Side-chain swaps in a nanobody designed against a RecD2 helicase OB-fold domain

The target was the OB-fold domain-containing protein of an ATP-dependent RecD2 DNA helicase from Lactobacillaceae, possibly a single domain of it: MTGVVKRVTFADGFFRILEVMVLTTDLPWSQPMITVTGPVGTVSEGQVYRFVGYLTTNRRYGAQMVARFSEAVAN

The starting binder was a nanobody (VHH): QVQLVESGGGLVQPRGSLRLSCAASGFTFPILAMSWYRQAPGKEREMVSTIVFIVDYTNYSDSVKGRFTISRDNAKNTVYLHMNSLKPEDTAVYYCNAVDRYTKPWGQGTQVTVSS

Predicted structure:
């Protein structure tokens, strides 16, 4: 999934909780925004990243992407 | 409004133990993570431990790793810091912090004093 990081909601070491505006994805996701969680490292708000991971759903927290890797993408 | 109430601080002897509690209430959005920070006089506030609620993740600062344990009560929106093998260097005000999608509220802090 590739998207624009709109907010770094939480950071601890390499772990992040992000709000991402979706640009392109092969995930079964139709909404414009997605929560991304995982040890994706330092990311900058407003920049484009590719995230590798899977979708998960939780009744309390809703649907999110669990990512193990992020890669900066040139605009 | 999210409200965080710390408790369990006090005076303890070296090598002693304490359990801190942080009870969260009044939040509109689900809490995503909670953390303990501490601040000793004349020092900057530092992270002690973090627990994330939405996935299985916990972390500790190197200075407390192996001595402190963070846990949560899923039924109560409460986190605990179980502090063992306490040292004079652990003397500080301990603050609870929580994060939801939009806010990062703090508690007022609880004093932990480890006598020399």
């Amino acid at each position: 999934m590739t998207g624009v990081v709109k907010r770094v909601t939480f950071a601890d070491g390499f772990f992040r909780i992000l709000e991402v505006m979706v640009l392109t994805t092969d995930l079964p996701w139709s909404q414009p925004m997605i929560t991304v969680t995982g040890p994706v490292g330092t990311v900058s708000e407003g920049q484009v990243y590719r995230f590798v991971g899977y979708l998960t759903t939780n009744r309390r927290y809703g649907a999110q992407m669990v990512a193990r890797f992020s890669e900066a993408v040139a605009n | 409004q999210v409200q965080l109430v710390e408790s369990g601080g006090g005076l303890v002897q070296p090598r002693g133990s304490l359990r801190l509690s942080c009870a969260a209430s009044g939040f509109t959005f689900p809490i995503l993570a909670m953390s303990w920070y501490r601040q000793a006089p004349g020092k900057e506030r530092e992270m002690v431990s973090t627990i994330v609620f939405i996935v299985d993740y916990t972390n500790y600062s190197d200075s407390v790793k192996g001595r402190f344990t963070i846990s949560r009560d899923n039924a109560k929106n409460t986190v605990y810091l179980h502090m063992n093998s306490l040292k004079p260097e652990d003397t500080a005000v301990y603050y609870c912090n929580a994060v939801d999608r939009y806010t990062k509220p703090w508690g007022q802090g609880t004093q932990v004093t480890v006598s020399s």

Residues are numbered sequentially along each chain, not by an antibody scheme. All structures and binding outcomes were estimated by computation, and none was measured.

The site lay mostly on the target's strands and included the hydrophobic F10, F15 and I17, the acidic D12 and E19, and Y61 with the neighbouring loop residue R60. The binder's CDR1 lay against target Y61, I17 and F10, while CDR2 spanned the site from Y61 to D12. CDR3 reached target T9, F10 and E19, and framework residue N77 hydrogen-bonded to target R60. Each mutant was made from the current lead, initially the starting design, and compared with it.

The first mutant carried L32→N in CDR1, where the leucine had packed against target I17 and Y61. There was reason to expect much weaker binding, and the swap was dropped. The mutant could not be placed on the target with confidence. Asparagine is close to leucine in size but polar, so it was probably a poor match for this hydrophobic patch.

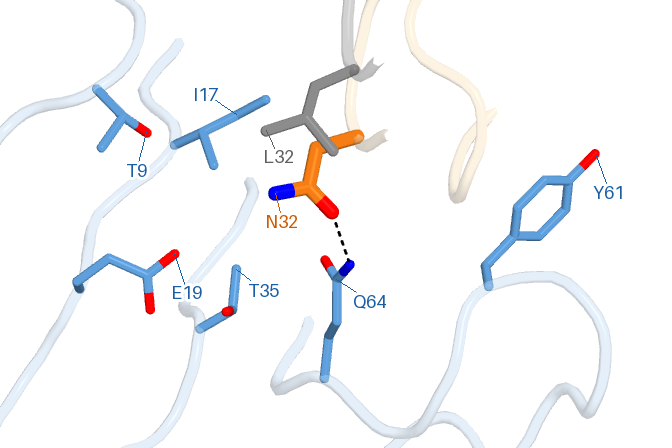
Binder swap L32→N, with the old side chain in gray, the new one in orange and target T9, I17, E19, T35, Y61 and Q64 in blue. Here and below, any dashes link polar atoms that lie close in one sampled model; some don't hold up in repeat predictions, and the text doesn't count them.

The swap V55→A shortened a CDR2 side chain that had rested on target F15. The predicted verdict on binding was an improvement, and this mutant became the current lead. Alanine still touched F15, so the contacts did not explain the gain. A lone methyl group may simply have fitted more easily beside the ring.

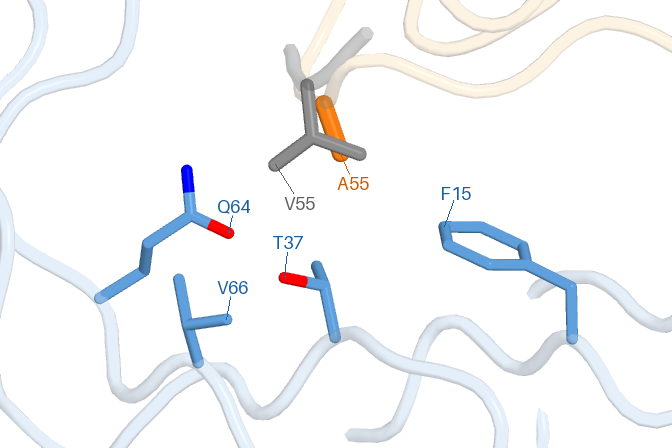
Binder swap V55→A, with target F15, T37, Q64 and V66.

In CDR1, F29→R replaced a residue that had no persistent contact with the target. The modelled hold of the binder stayed about as it was, and the current lead was retained. Arginine made no lasting contact either, which probably explains why such a large chemical change mattered so little.

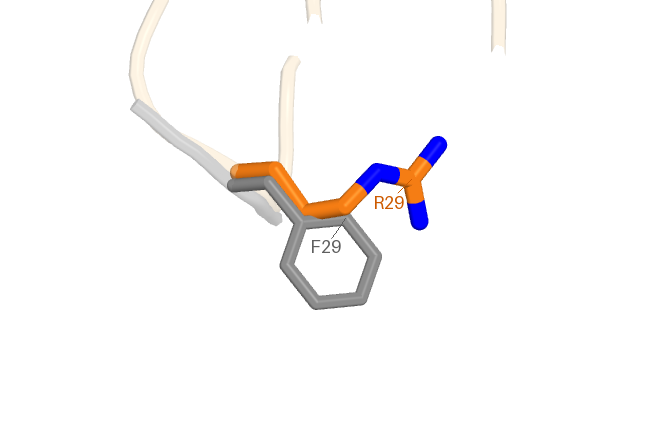
Binder swap F29→R, with no target residue near enough to be drawn.

The next mutant carried Y57→F in CDR2. The tyrosine had hydrogen-bonded to both the side chain and the backbone of target D12, and had packed against D12 and F15. Binding was expected to be weaker, and the swap was set aside. Phenylalanine kept both packing contacts but formed neither hydrogen bond. Since the two residues differ only by a hydroxyl, that group's bonds to D12 were the likely source of tyrosine's advantage.

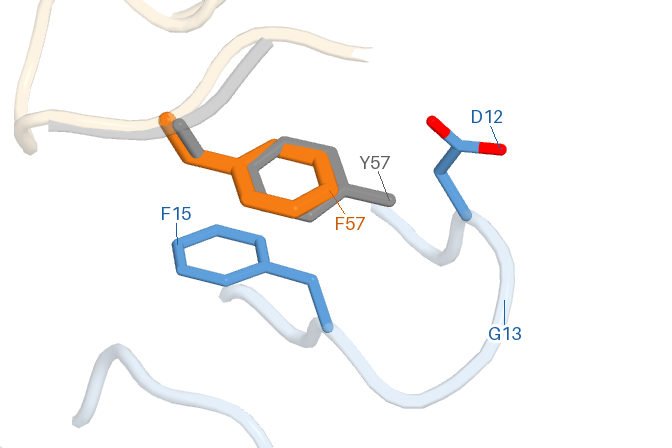
Binder swap Y57→F, with target D12, G13 and F15.

At the same position, Y57→V put a short, branched side chain in place of the tyrosine that bridged target D12 and F15. Predicted binding worsened greatly, and the current lead stood. No reliable bound arrangement emerged. Valine lacks the ring as well as the hydroxyl, and the larger loss than with phenylalanine suggested that the ring's packing had value of its own.

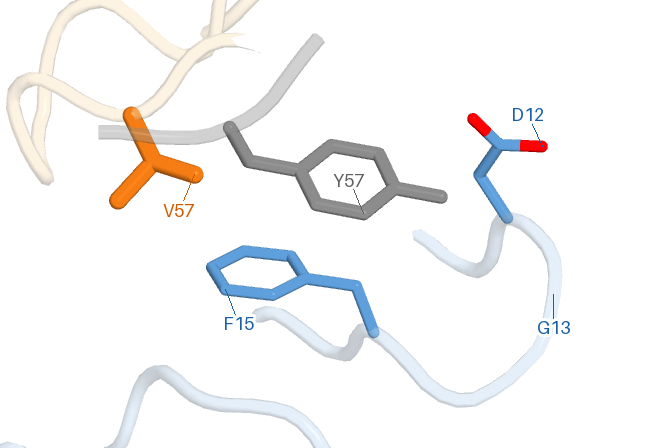
Binder swap Y57→V, with target D12, G13 and F15.

Two CDR1 swaps, I31→W and L32→V, were made together. Binder I31 had hydrogen-bonded to target Y61 through its backbone, and L32 had packed against target I17 and Y61. The pair left the computed hold looser and was not kept. W31 preserved the backbone bond, while V32 touched I17 but no longer reached Y61. The shorter side chain at 32 may have been responsible, although the bulky tryptophan could not be ruled out.

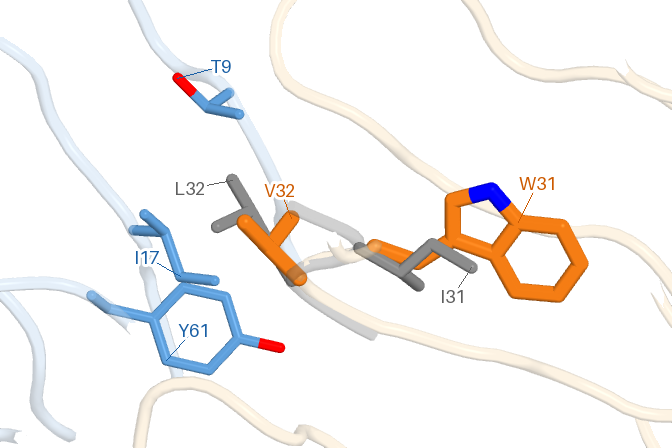
Binder swaps I31→W and L32→V, with target T9, I17 and Y61.

The swap T50→L enlarged a CDR2 residue that had packed against target F10. The prediction pointed to weaker binding, so threonine stayed. Leucine touched both F10 and D12 of the target, but binder Y57 lost its hydrogen bond to the D12 backbone. Leucine's shape may have disturbed the arrangement around D12, at a cost greater than the added packing was worth.

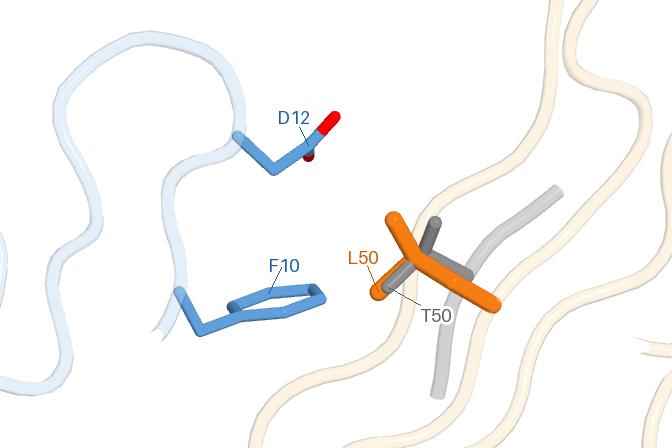
Binder swap T50→L, with target F10 and D12.

Also in CDR2, F53→L replaced a ring that had lain against target Y61. Predicted binding held steady, and the current lead did not change. Leucine still packed against Y61, and binder N74 gained a contact with target R60. Meanwhile, binder I31 lost its backbone bond to Y61, L32 lost its packing on Y61, and I54 lost its packing on target Q64. This side of the interface apparently tolerated some rearrangement and did not require an aromatic residue at 53.

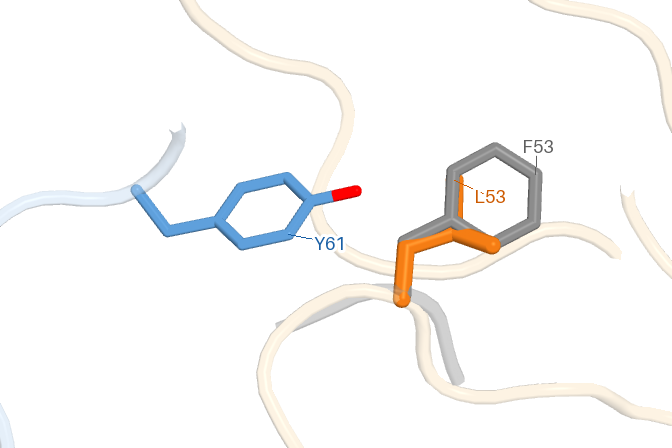
Binder swap F53→L, with target Y61.

The swap I54→V removed one carbon from a CDR2 residue that had packed against target I17, Y61 and Q64 and formed a backbone hydrogen bond to Q64. It loosened the modelled hold and was discarded. Valine kept the I17 and Y61 contacts and the backbone bond, and added another backbone bond to target N58, but it no longer packed against Q64. Isoleucine probably filled this space better, an advantage the extra bond did not offset.

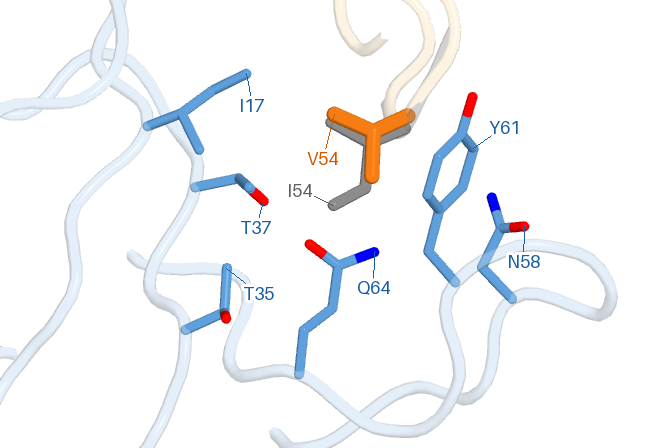
Binder swap I54→V, with target I17, T35, T37, N58, Y61 and Q64.

The next mutant combined L32→G with Y57→F, altering the leucine that touched target I17 and Y61 and the tyrosine that engaged target D12 and F15. Much weaker binding was to be expected, and neither swap was kept. The binder's position on the target became uncertain. Y57→F alone had been less damaging, which suggested that removing the side chain at 32 added to the loss, through missing packing or a more flexible CDR1.

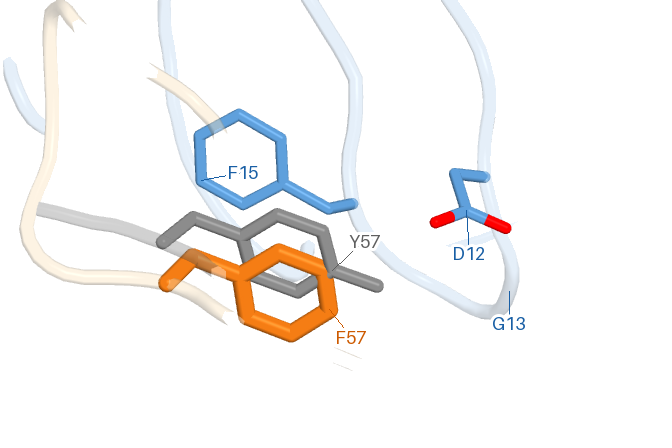
The Y57→F swap of this double mutant, with target D12, G13 and F15.

With Y57→G, the side chain that had bonded to target D12 and packed against F15 was removed altogether. The computed verdict was a large decline in binding, and the current lead remained. The modelling did not settle on a trustworthy complex. As with valine, the absence of both ring and hydroxyl probably left this end of the site without an anchor.

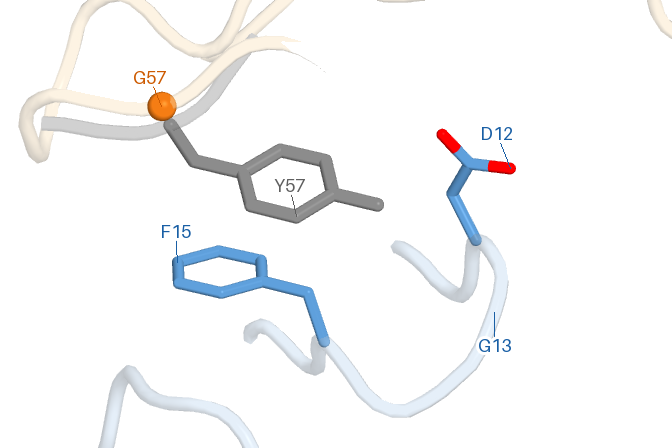
Binder swap Y57→G, with target D12, G13 and F15.

Another mutant paired I31→F with Y57→F. Binder I31 had supplied a backbone bond to target Y61, and Y57 had supplied hydrogen bonds to target D12 and packing on D12 and F15. The predicted hold was looser, and the pair was dropped. F31 kept the backbone bond, whereas F57 touched only F15. The missing hydroxyl could have accounted for the result, and there was no sign that a ring at 31 made up for it.

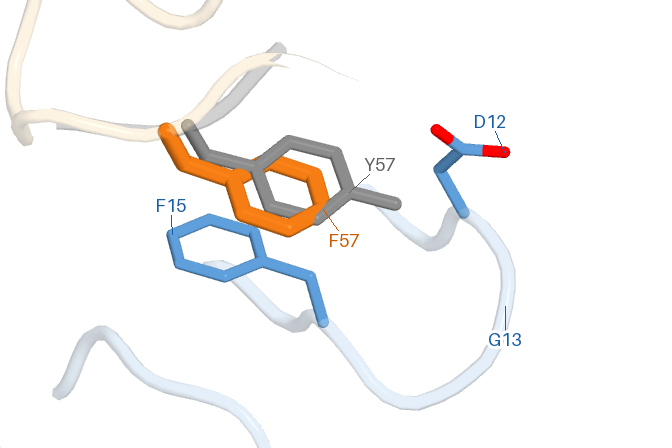
The Y57→F swap of this double mutant, with target D12, G13 and F15.

The swap N59→Y changed the other binder residue that hydrogen-bonded to target D12. There were grounds to expect far weaker binding, so asparagine was retained. No dependable binding geometry was found. Tyrosine can donate a hydrogen bond, but its hydroxyl lies much farther from the backbone than asparagine's amide, and its ring may have crowded D12.

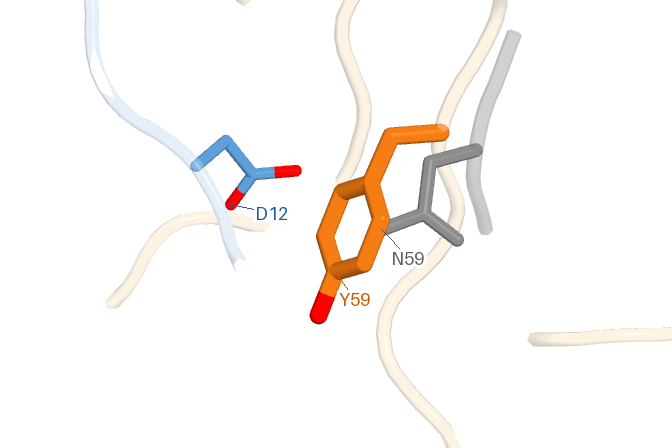
Binder swap N59→Y, with target D12.

The swaps A33→V in CDR1 and T50→I in CDR2 were made together, at two positions that had both packed against target F10. Predicted binding improved, and the double mutant became the current lead, carrying A55 with it. Both new residues touched F10 and I50 also reached target D12, while binder V52 lost its F10 contact. Unlike the leucine mutant at 50, this one kept the bond from binder Y57 to the D12 backbone. The two β-branched hydrophobic side chains may have covered F10 more fully without upsetting D12, but neither was tested alone.

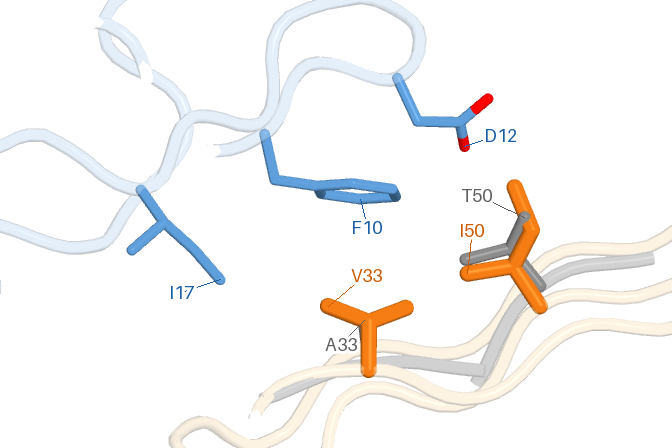
Binder swaps A33→V and T50→I, with target F10, D12 and I17.

The pair Y57→W and N59→G replaced both binder residues that hydrogen-bonded to target D12, including the ring that rested on target F15. It left the modelled hold far looser and was not carried forward. The mutant had no well-defined placement on the target. Tryptophan is aromatic but cannot put a donor where tyrosine does, and glycine has no side chain, so D12 probably lost both partners. The effects of the two swaps could not be separated.

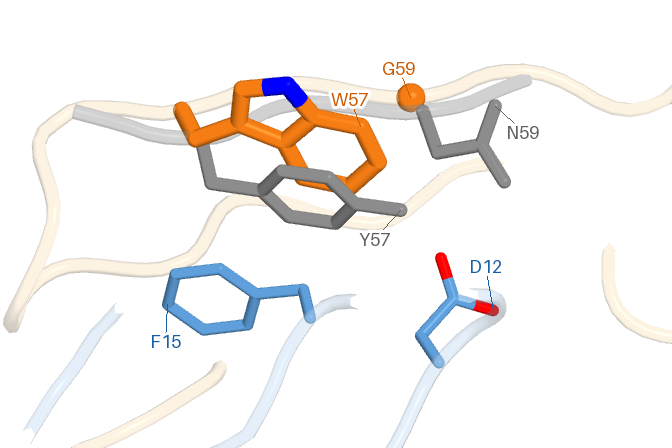
Binder swaps Y57→W and N59→G, laid onto the pose of the earlier design, with target D12 and F15.

In CDR1, P30→L replaced a proline that had packed against target Y61. Binding was expected to be stronger, and this mutant became the current lead. Leucine kept the Y61 contact and also packed against target R60. Its longer side chain probably reached more of this loop, although freeing the backbone from proline's constraint may also have helped.

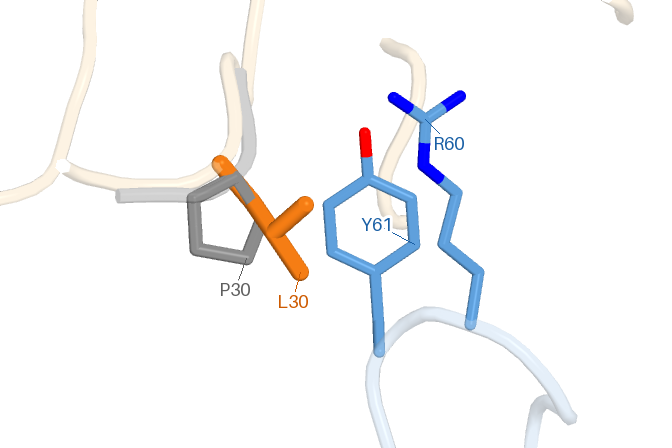
Binder swap P30→L, with target R60 and Y61.

That mutant was the best design overall. It carried P30→L, A33→V, T50→I and V55→A, had a confidently modelled interface, and was predicted to bind far better than the starting design.

Its sequence was: QVQLVESGGGLVQPRGSLRLSCAASGFTFLILVMSWYRQAPGKEREMVSIIVFIADYTNYSDSVKGRFTISRDNAKNTVYLHMNSLKPEDTAVYYCNAVDRYTKPWGQGTQVTVSS

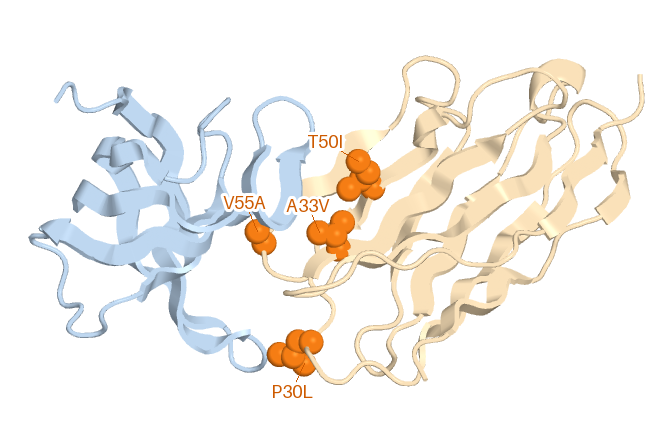
The whole final complex, with the target in pale blue, the binder in pale orange and the side chains that differ from the start as orange spheres.

Taken together, the predictions favored a binder that met target D12 with well-placed hydrogen-bond donors and covered the nearby nonpolar surface with side chains of matching size. At D12 they favored tyrosine at binder position 57, whose ring also lay on target F15, and asparagine at 59. Against target F10 they favored valine at 33 and isoleucine at 50 as a pair, and beside F15 the small alanine at 55. Around target I17, R60 and Y61 they favored leucine at 30 and 32 and isoleucine at 54. Position 53 accepted phenylalanine or leucine, and position 29, which made no steady contact, tolerated arginine. The predictions argued against losing the hydroxyl or ring at 57, adding a bulky ring at 59, placing a polar or smaller residue at 32, shortening 54, and introducing leucine at 50.